Researcher: The target is a cupin domain from Alphaproteobacteria: MRFRERTNGVTSRTTPMLTRRAFAACALCAAGGFLATAAEAQTPGLRRILMKRTDGPIDGYETLEMRVEFDPGTVVPRHTHPGVESGYVLEGDIELSVEGETPIALRAGEAFQVPTARPHSARTGAAKTVLADTYVVEKGKPLASPA

The starting design is a 64-residue minibinder: DEDDYEYYNKEYAMEQFARYLREKAKAKGGKKSLSAEELEYYAEFFAAMFGAPPEDFLDYLRRR

Computed backbone of the complex, before any changes:
Amino acid sequence: MRFRERTNGVTSRTTPMLTRRAFAACALCAAGGFLATAAEAQTPGLRRILMKRTDGPIDGYETLEMRVEFDPGTVVPRHTHPGVESGYVLEGDIELSVEGETPIALRAGEAFQVPTARPHSARTGAAKTVLADTYVVEKGKPLASPA
Amino acid sequence: DEDDYEYYNKEYAMEQFARYLREKAKAKGGKKSLSAEELEYYAEFFAAMFGAPPEDFLDYLRRR
Repeated sequence: MRFRERTNGVTSRTTPMLTRRAFAACALCAAGGFLATAAEAQTPGLRRILMKRTDGPIDGYETLEMRVEFDPGTVVPRHTHPGVESGYVLEGDIELSVEGETPIALRAGEAFQVPTARPHSARTGAAKTVLADTYVVEKGKPLASPA
Repeated sequence: DEDDYEYYNKEYAMEQFARYLREKAKAKGGKKSLSAEELEYYAEFFAAMFGAPPEDFLDYLRRR
């Protein structure tokens, strides 16, 4: 209904990218303050795309490979994982604060690891940030829990 | 590509987080319900960590 239907693609609506939407985006604006409306309709801040998964290394665990994308200026609240996180920055910048360690600024080409259950938080820079992120975690628990 | 409905799709993540919250509430001395303020905090946490509007998690809880 909104206007987009026009062509395809969108299975149901996504957030039609911007682009590409682009500016056409104006059309999206028909309802006035559209930028704000569009922002509220989108997934806030981050997307986790599961690329691969396998069982192991031991019973009760699994290994996940994810592409994690962050909008500029995303704040990731303090949390833990039920296992190890081992990441690599593909694009952008992220400042990682792991409890007990000095915060570290990471840019494309740099890696980081978070030990099992260690509280940590992060904030991304002014550009889109993308990680290749591997989790080796217990099955059946939330990937992230408040700390 | 759109593999969002695989292991870590949002609905699965909501189920695991809701289970976590139930266990957390139970450990807190047997109380079964969270206050509105607690629910808002956890919904915003879920949104920030799993990429969804906070209303999605709250709606998930209402449907269960």

How does it sit?

Modeller: Every structure and effect here is computed, with nothing measured in a lab. On binder helix 2, F45 lies against target P77, H79 and A144 to P146, while M49 meets target V76, P77, H79 and A144. From helix 1, Y8 reaches target M66 and L143, and Q16, F17 and Y20 line the target's P142 to P146 loop.

Researcher: What does F45M do in that patch around target H79?

Modeller: It is predicted to bind far worse, with no reliable placement. Flexible methionine probably cannot replace a flat ring against the prolines and histidine.

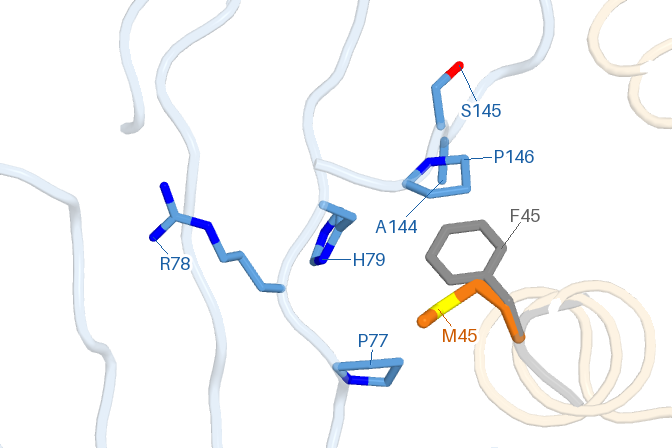
F45M by target P77, H79 and P146, with the old side chain gray, the new orange and target residues blue. Here and below, any dashes link polar atoms that lie close in one sampled model; some don't hold up in repeat predictions, and the text doesn't count them.

Researcher: And D3T, Y12R, F17L and F45E? Loop residue D3 is free of the target, Y12 grazes target G140, and both phenylalanines touch target P146.

Modeller: This mutant comes out far behind in the prediction and finds no clear seat. Burying a charge at 45 is a plausible cause, though not isolated.

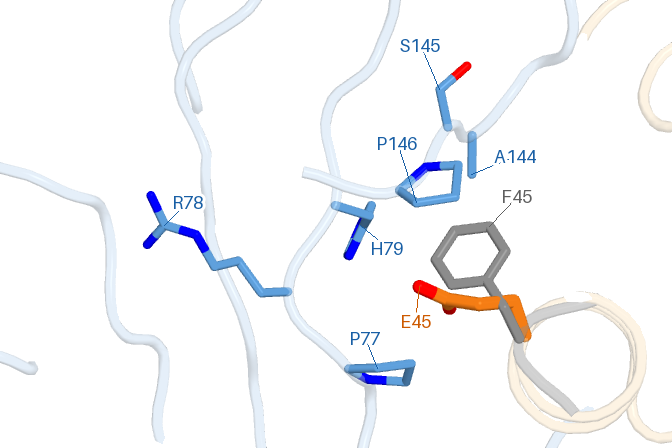
F45E beside target P77, H79 and P146.

Researcher: What about R64Q, at the binder's tail, which has no lasting target contact?

Modeller: It is predicted to bind better and becomes the current lead. The pose shifts, but Q64 makes no contact either, so the gain is unexplained.

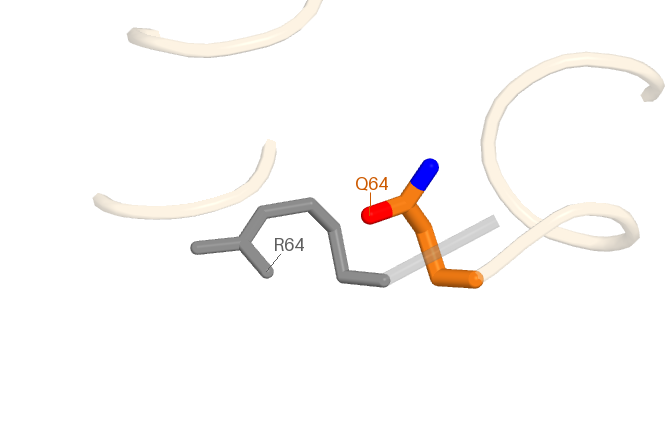
R64Q, with no target residue nearby.

Researcher: M49G? Besides its packing around target V76, M49 hydrogen-bonds through its backbone to target R48.

Modeller: That is predicted to impair binding severely, leaving the placement uncertain. Glycine removes the hydrophobic side chain and may also loosen helix 2.

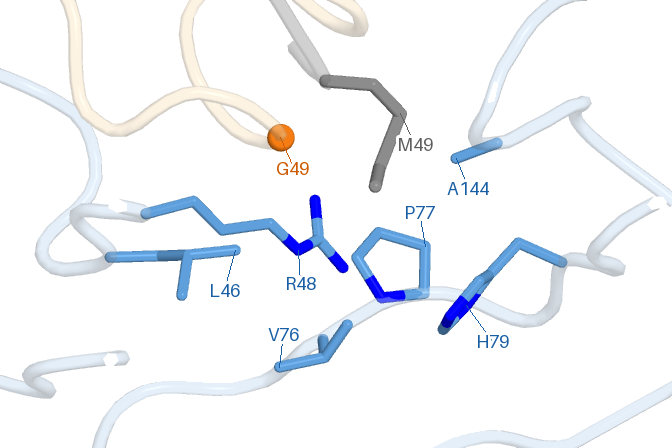
M49G among target R48, V76, P77 and H79.

Researcher: Y12L, Y20V and F45Y? Y12 skims target G140, Y20 covers target P142, S145 and P146, and F45 fills its patch.

Modeller: Predicted binding is much worse, without a dependable pose. Smaller helix 1 residues may cover less surface, or the added hydroxyl at 45 may not fit.

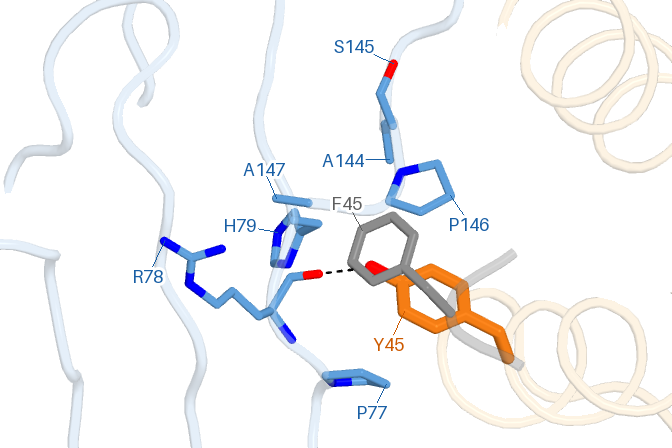
F45Y near target P77, H79 and A144.

Researcher: E2Y, E44D and G51S? E2 at the N-terminus and E44 on helix 2 lack contacts, while loop residue G51 brushes target P44 and L46.

Modeller: They fall far behind in the prediction. Y2 gains target I49 as binder Y7 loses it, and S51 hydrogen-bonds to the target's L46 backbone. Perhaps the turn needs glycine's flexibility more than that bond.

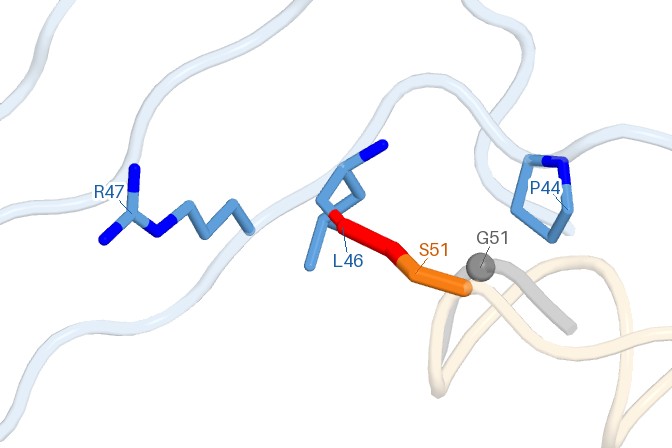
G51S beside target P44, L46 and R47.

Researcher: L34F, E44Q and A52S? Loop residue L34, like E44, has no steady partner, and A52, after helix 2, grazes target P44.

Modeller: Together they are predicted to improve binding, and all join R64Q in the current lead. The pose shifts, but their contacts stay the same and offer no explanation.

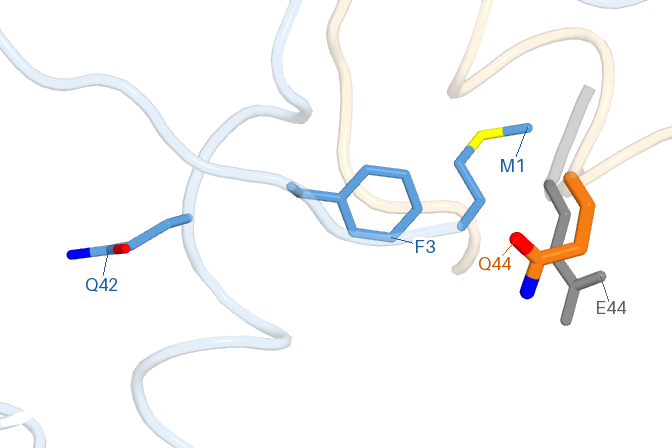
E44Q with target M1, F3 and Q42.

Researcher: Y7R, Q16N, Y20V and S52Y? On helix 1, Y7 meets target R47 and I49, Q16 target G140 to P142, and Y20 the loop's prolines. S52 skims target P44.

Modeller: The mutant is predicted to bind far worse and cannot be placed reliably. Shortening residues 16 and 20 may weaken the hold on the target loop.

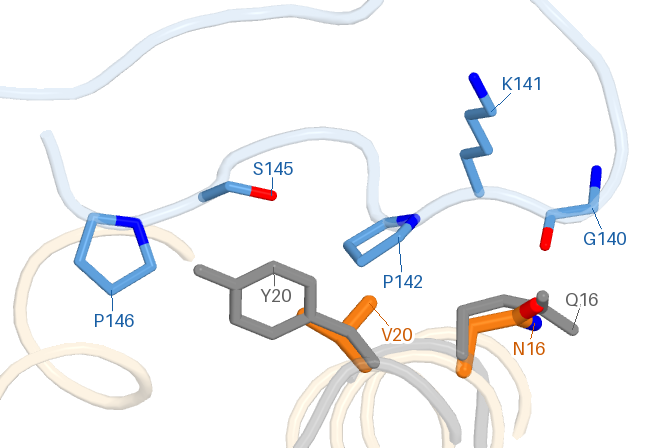
Q16N and Y20V along target G140, P142 and P146.

Researcher: Y7G, Y42V and E55D? Y7 touches target R47 and I49, Y42 on helix 2 touches target P146, and E55 on helix 3 is free.

Modeller: The prediction puts them well behind, with no settled pose. Losing both rings could cost packing and helix stability.

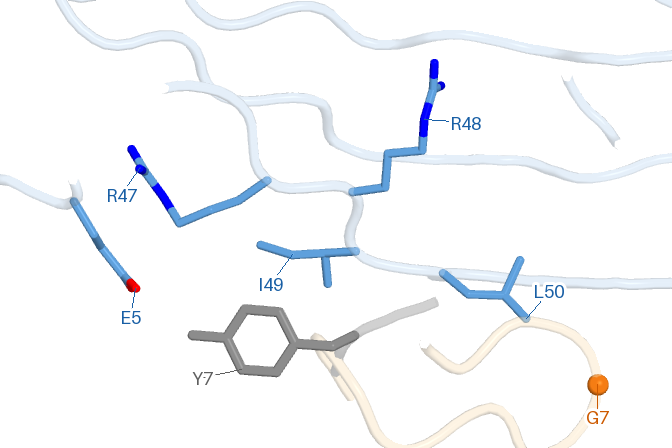
Y7G near target R47 and I49.

Researcher: Y41F, Q44L, A47I and A48Q, all on helix 2? Y41 rests on target P146, Q44 is free, A47 grazes target P44, and A48 meets target P77.

Modeller: They are predicted to impair binding greatly, and no trustworthy pose emerges. Bulk replacing the alanines might crowd the helix, but no single mutation can be blamed.

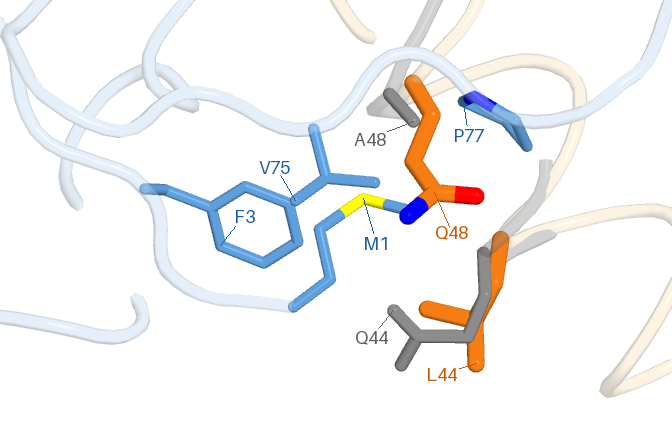
A48Q and Q44L with target F3, V75 and P77.

Researcher: A27K, at a helix 1 position away from the interface?

Modeller: Predicted binding is about level, so it is not kept. Lysine also finds no partner, which probably explains the tolerance.

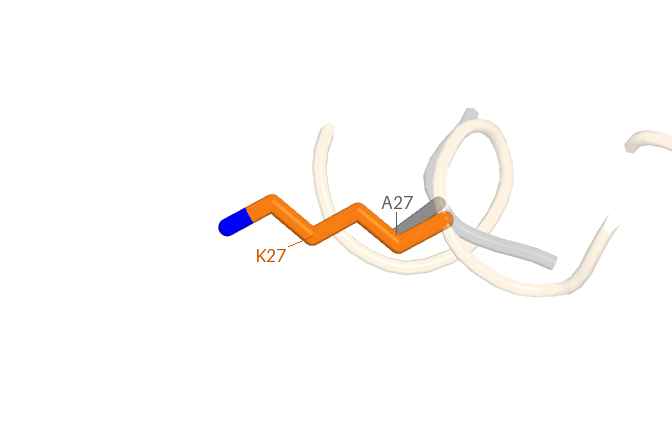
A27K, with no target residue in range.

Researcher: F46Y? That helix 2 ring has no stable target contact.

Modeller: It is predicted to bind worse. Y46 adds no contact, yet the pose shifts, so the hydroxyl may disturb the binder's own packing.

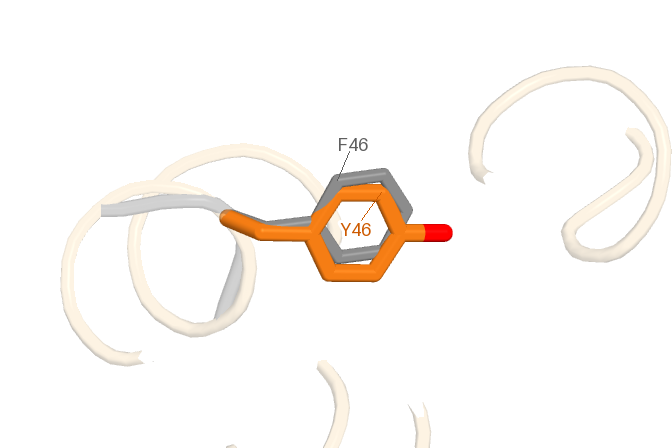
F46Y, with no target residue close by.

Researcher: Q16M, A47S and A48R? Q16 lies along target G140 to P142, A47 brushes target P44, and A48 touches target P77.

Modeller: The prediction is roughly unchanged, and the current lead stays. Positions 16 and 48 keep their partners, suggesting room for long side chains. S47 loses its light contact and binder F17 leaves target P142, while binder R19 gains a hydrogen bond to the target's G140 backbone.

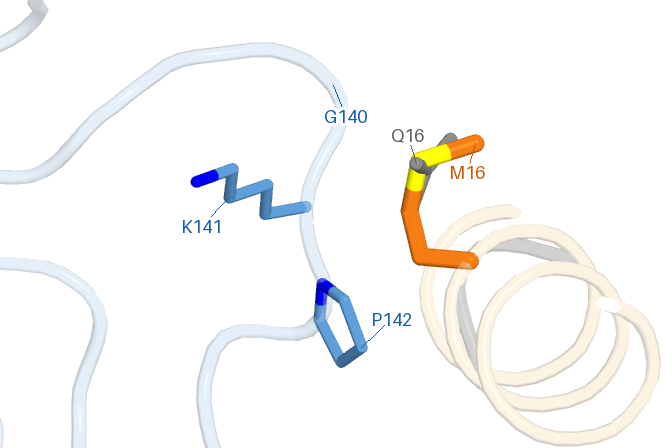
Q16M against target G140, K141 and P142.

Researcher: Q16L, Y41P, M49V and G51F? Their target neighbours include P142, P146, V76 and L46, respectively.

Modeller: This set trails far behind in the prediction, with no convincing placement. Proline may break helix 2, valine lacks methionine's reach, and phenylalanine could strain the turn.

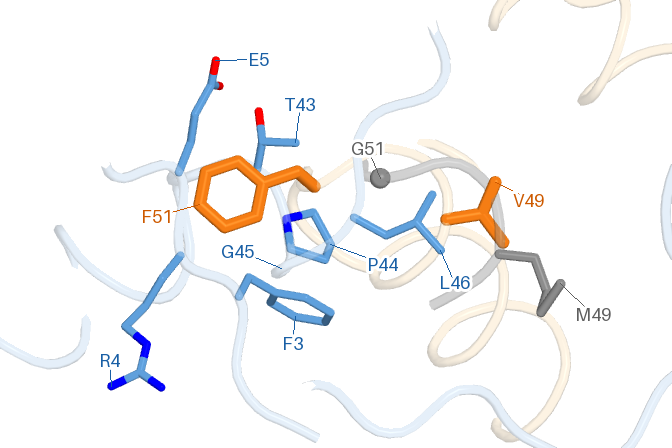
M49V and G51F with target P44, G45 and L46.

Researcher: Q44H, G51Y and P53T? Q44 is free, G51 grazes target P44 and L46, and loop residue P53 grazes target Q42 and P44.

Modeller: Binding is predicted to be far worse. Y51 lies along target G45 to R47 with a backbone hydrogen bond, and binder Q16 and R19 gain hydrogen bonds, but binder Y8 loses target R48 and L143. Reshaping the turn may displace useful packing.

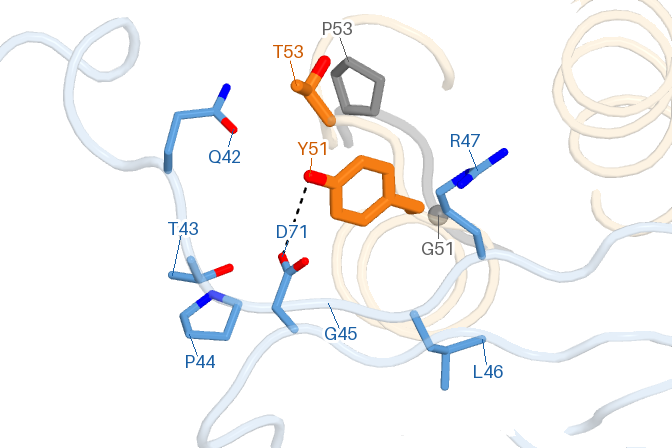
G51Y and P53T beside target P44, L46 and R47.

Researcher: N9M, Y20F, S33D and L61A? Y20 covers target P142, S145 and P146. N9 on helix 1, S33 in a loop and L61 on helix 3 lack contacts.

Modeller: This mutant comes out ahead in the prediction and becomes the current lead, in a different pose. M9 reaches target R48, I49 and L50, and F20 keeps the tyrosine's partners. New hydrophobic packing on that strand may help, though its share is not isolated.

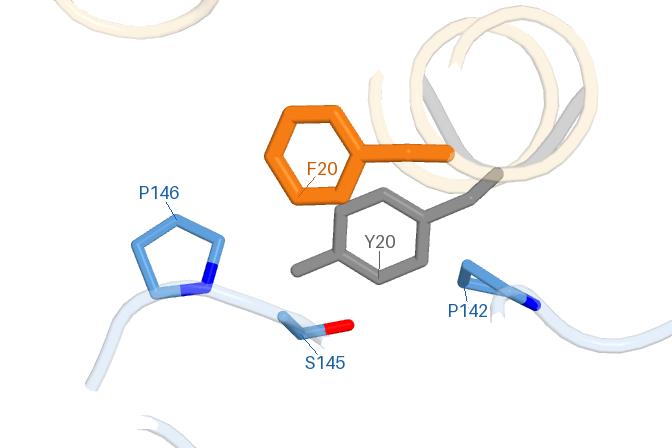
Y20F against target P142, S145 and P146.

Researcher: F46W, now that F46 lightly touches target A144?

Modeller: It is predicted to impair binding sharply. W46 reaches target P142 and the pose shifts. Like tyrosine, tryptophan may fit poorly in a space suited to phenylalanine.

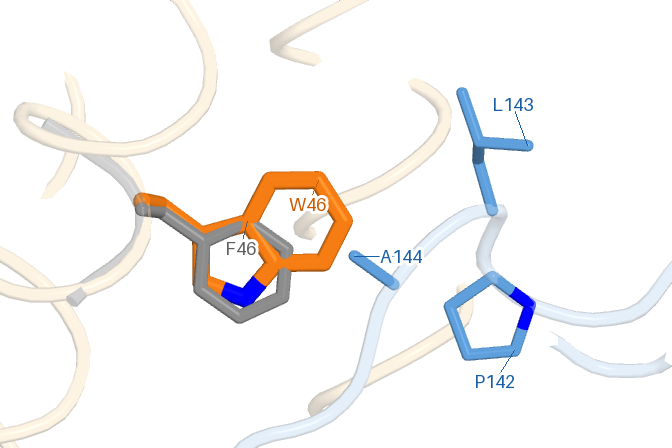
F46W near target P142, L143 and A144.

Researcher: E2R, E11K and F45L? E2 is free, E11 on helix 1 meets target F3, and F45 still sits by target H79.

Modeller: They land far behind in the prediction, without a credible pose. Losing the ring fits the other results at 45, though the charge reversals may contribute.

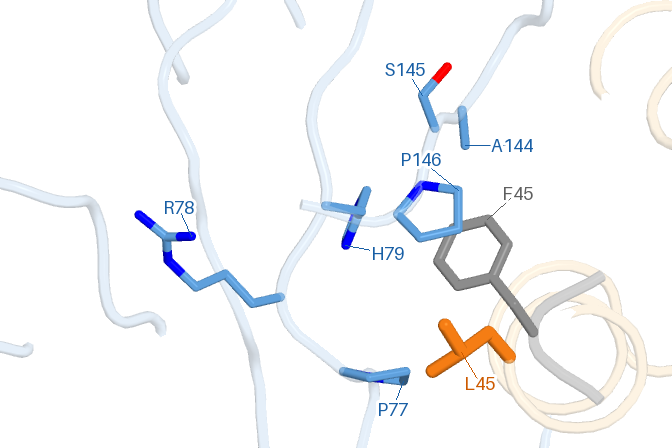
F45L by target P77, H79 and P146.

Researcher: Y7E, E11R, R19Y and Q44R? Y7 grazes target R4, E11 meets target F3, and Q44 is free. R19 on helix 1 lines target G140 to P142, hydrogen-bonding to the K141 backbone.

Modeller: The mutant is predicted to bind much worse. Y19 keeps the packing without the hydrogen bond, positions 7 and 11 disengage, and binder F50 loses target L143. Those losses may outweigh a new bond from binder Y5 to the target's R48 backbone.

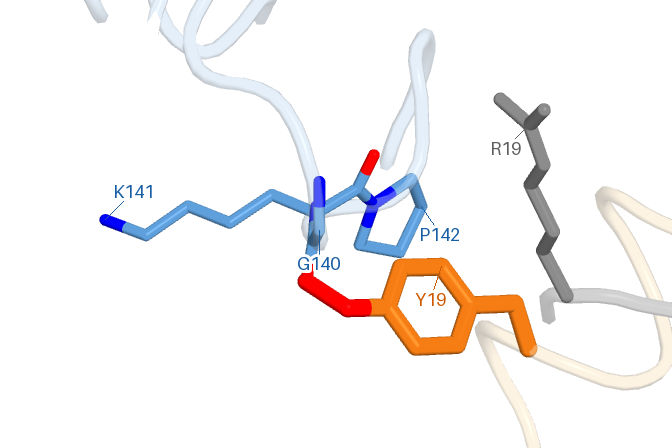
R19Y along target G140, K141 and P142.

Researcher: Which design is best overall?

Modeller: The one carrying N9M, Y20F, S33D, L34F, E44Q, A52S, L61A and R64Q. It has a confidently modelled interface and is predicted to bind far better than the start: DEDDYEYYMKEYAMEQFARFLREKAKAKGGKKDFSAEELEYYAQFFAAMFGSPPEDFLDYARRQ

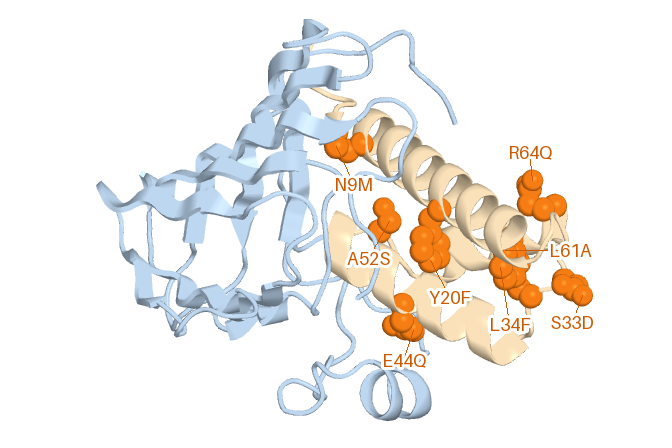
The final complex, with the target pale blue, the binder pale orange and mutated side chains as orange spheres.

Researcher: So what does this target want from a binder?

Modeller: The predictions favor hydrophobic packing on its proline-bearing loops. The clearest evidence is for phenylalanine at binder 45, against target P77, H79 and A144 to P146, and methionine at 49, beside target V76. The best design also sets rings at 20, 41 and 42 against target P146, covers target L50 with Y8, M9 and Y12, and offers hydrogen bonds from Q16 and R19 to the target's loop backbone, although position 16 seems to have some latitude.

They also favor keeping binder F46 and, less certainly, G51, which may support the binder's shape. Avoid replacing F45, stripping the side chain from 49, enlarging 46, or trading established packing for extra contacts at the turn after helix 2.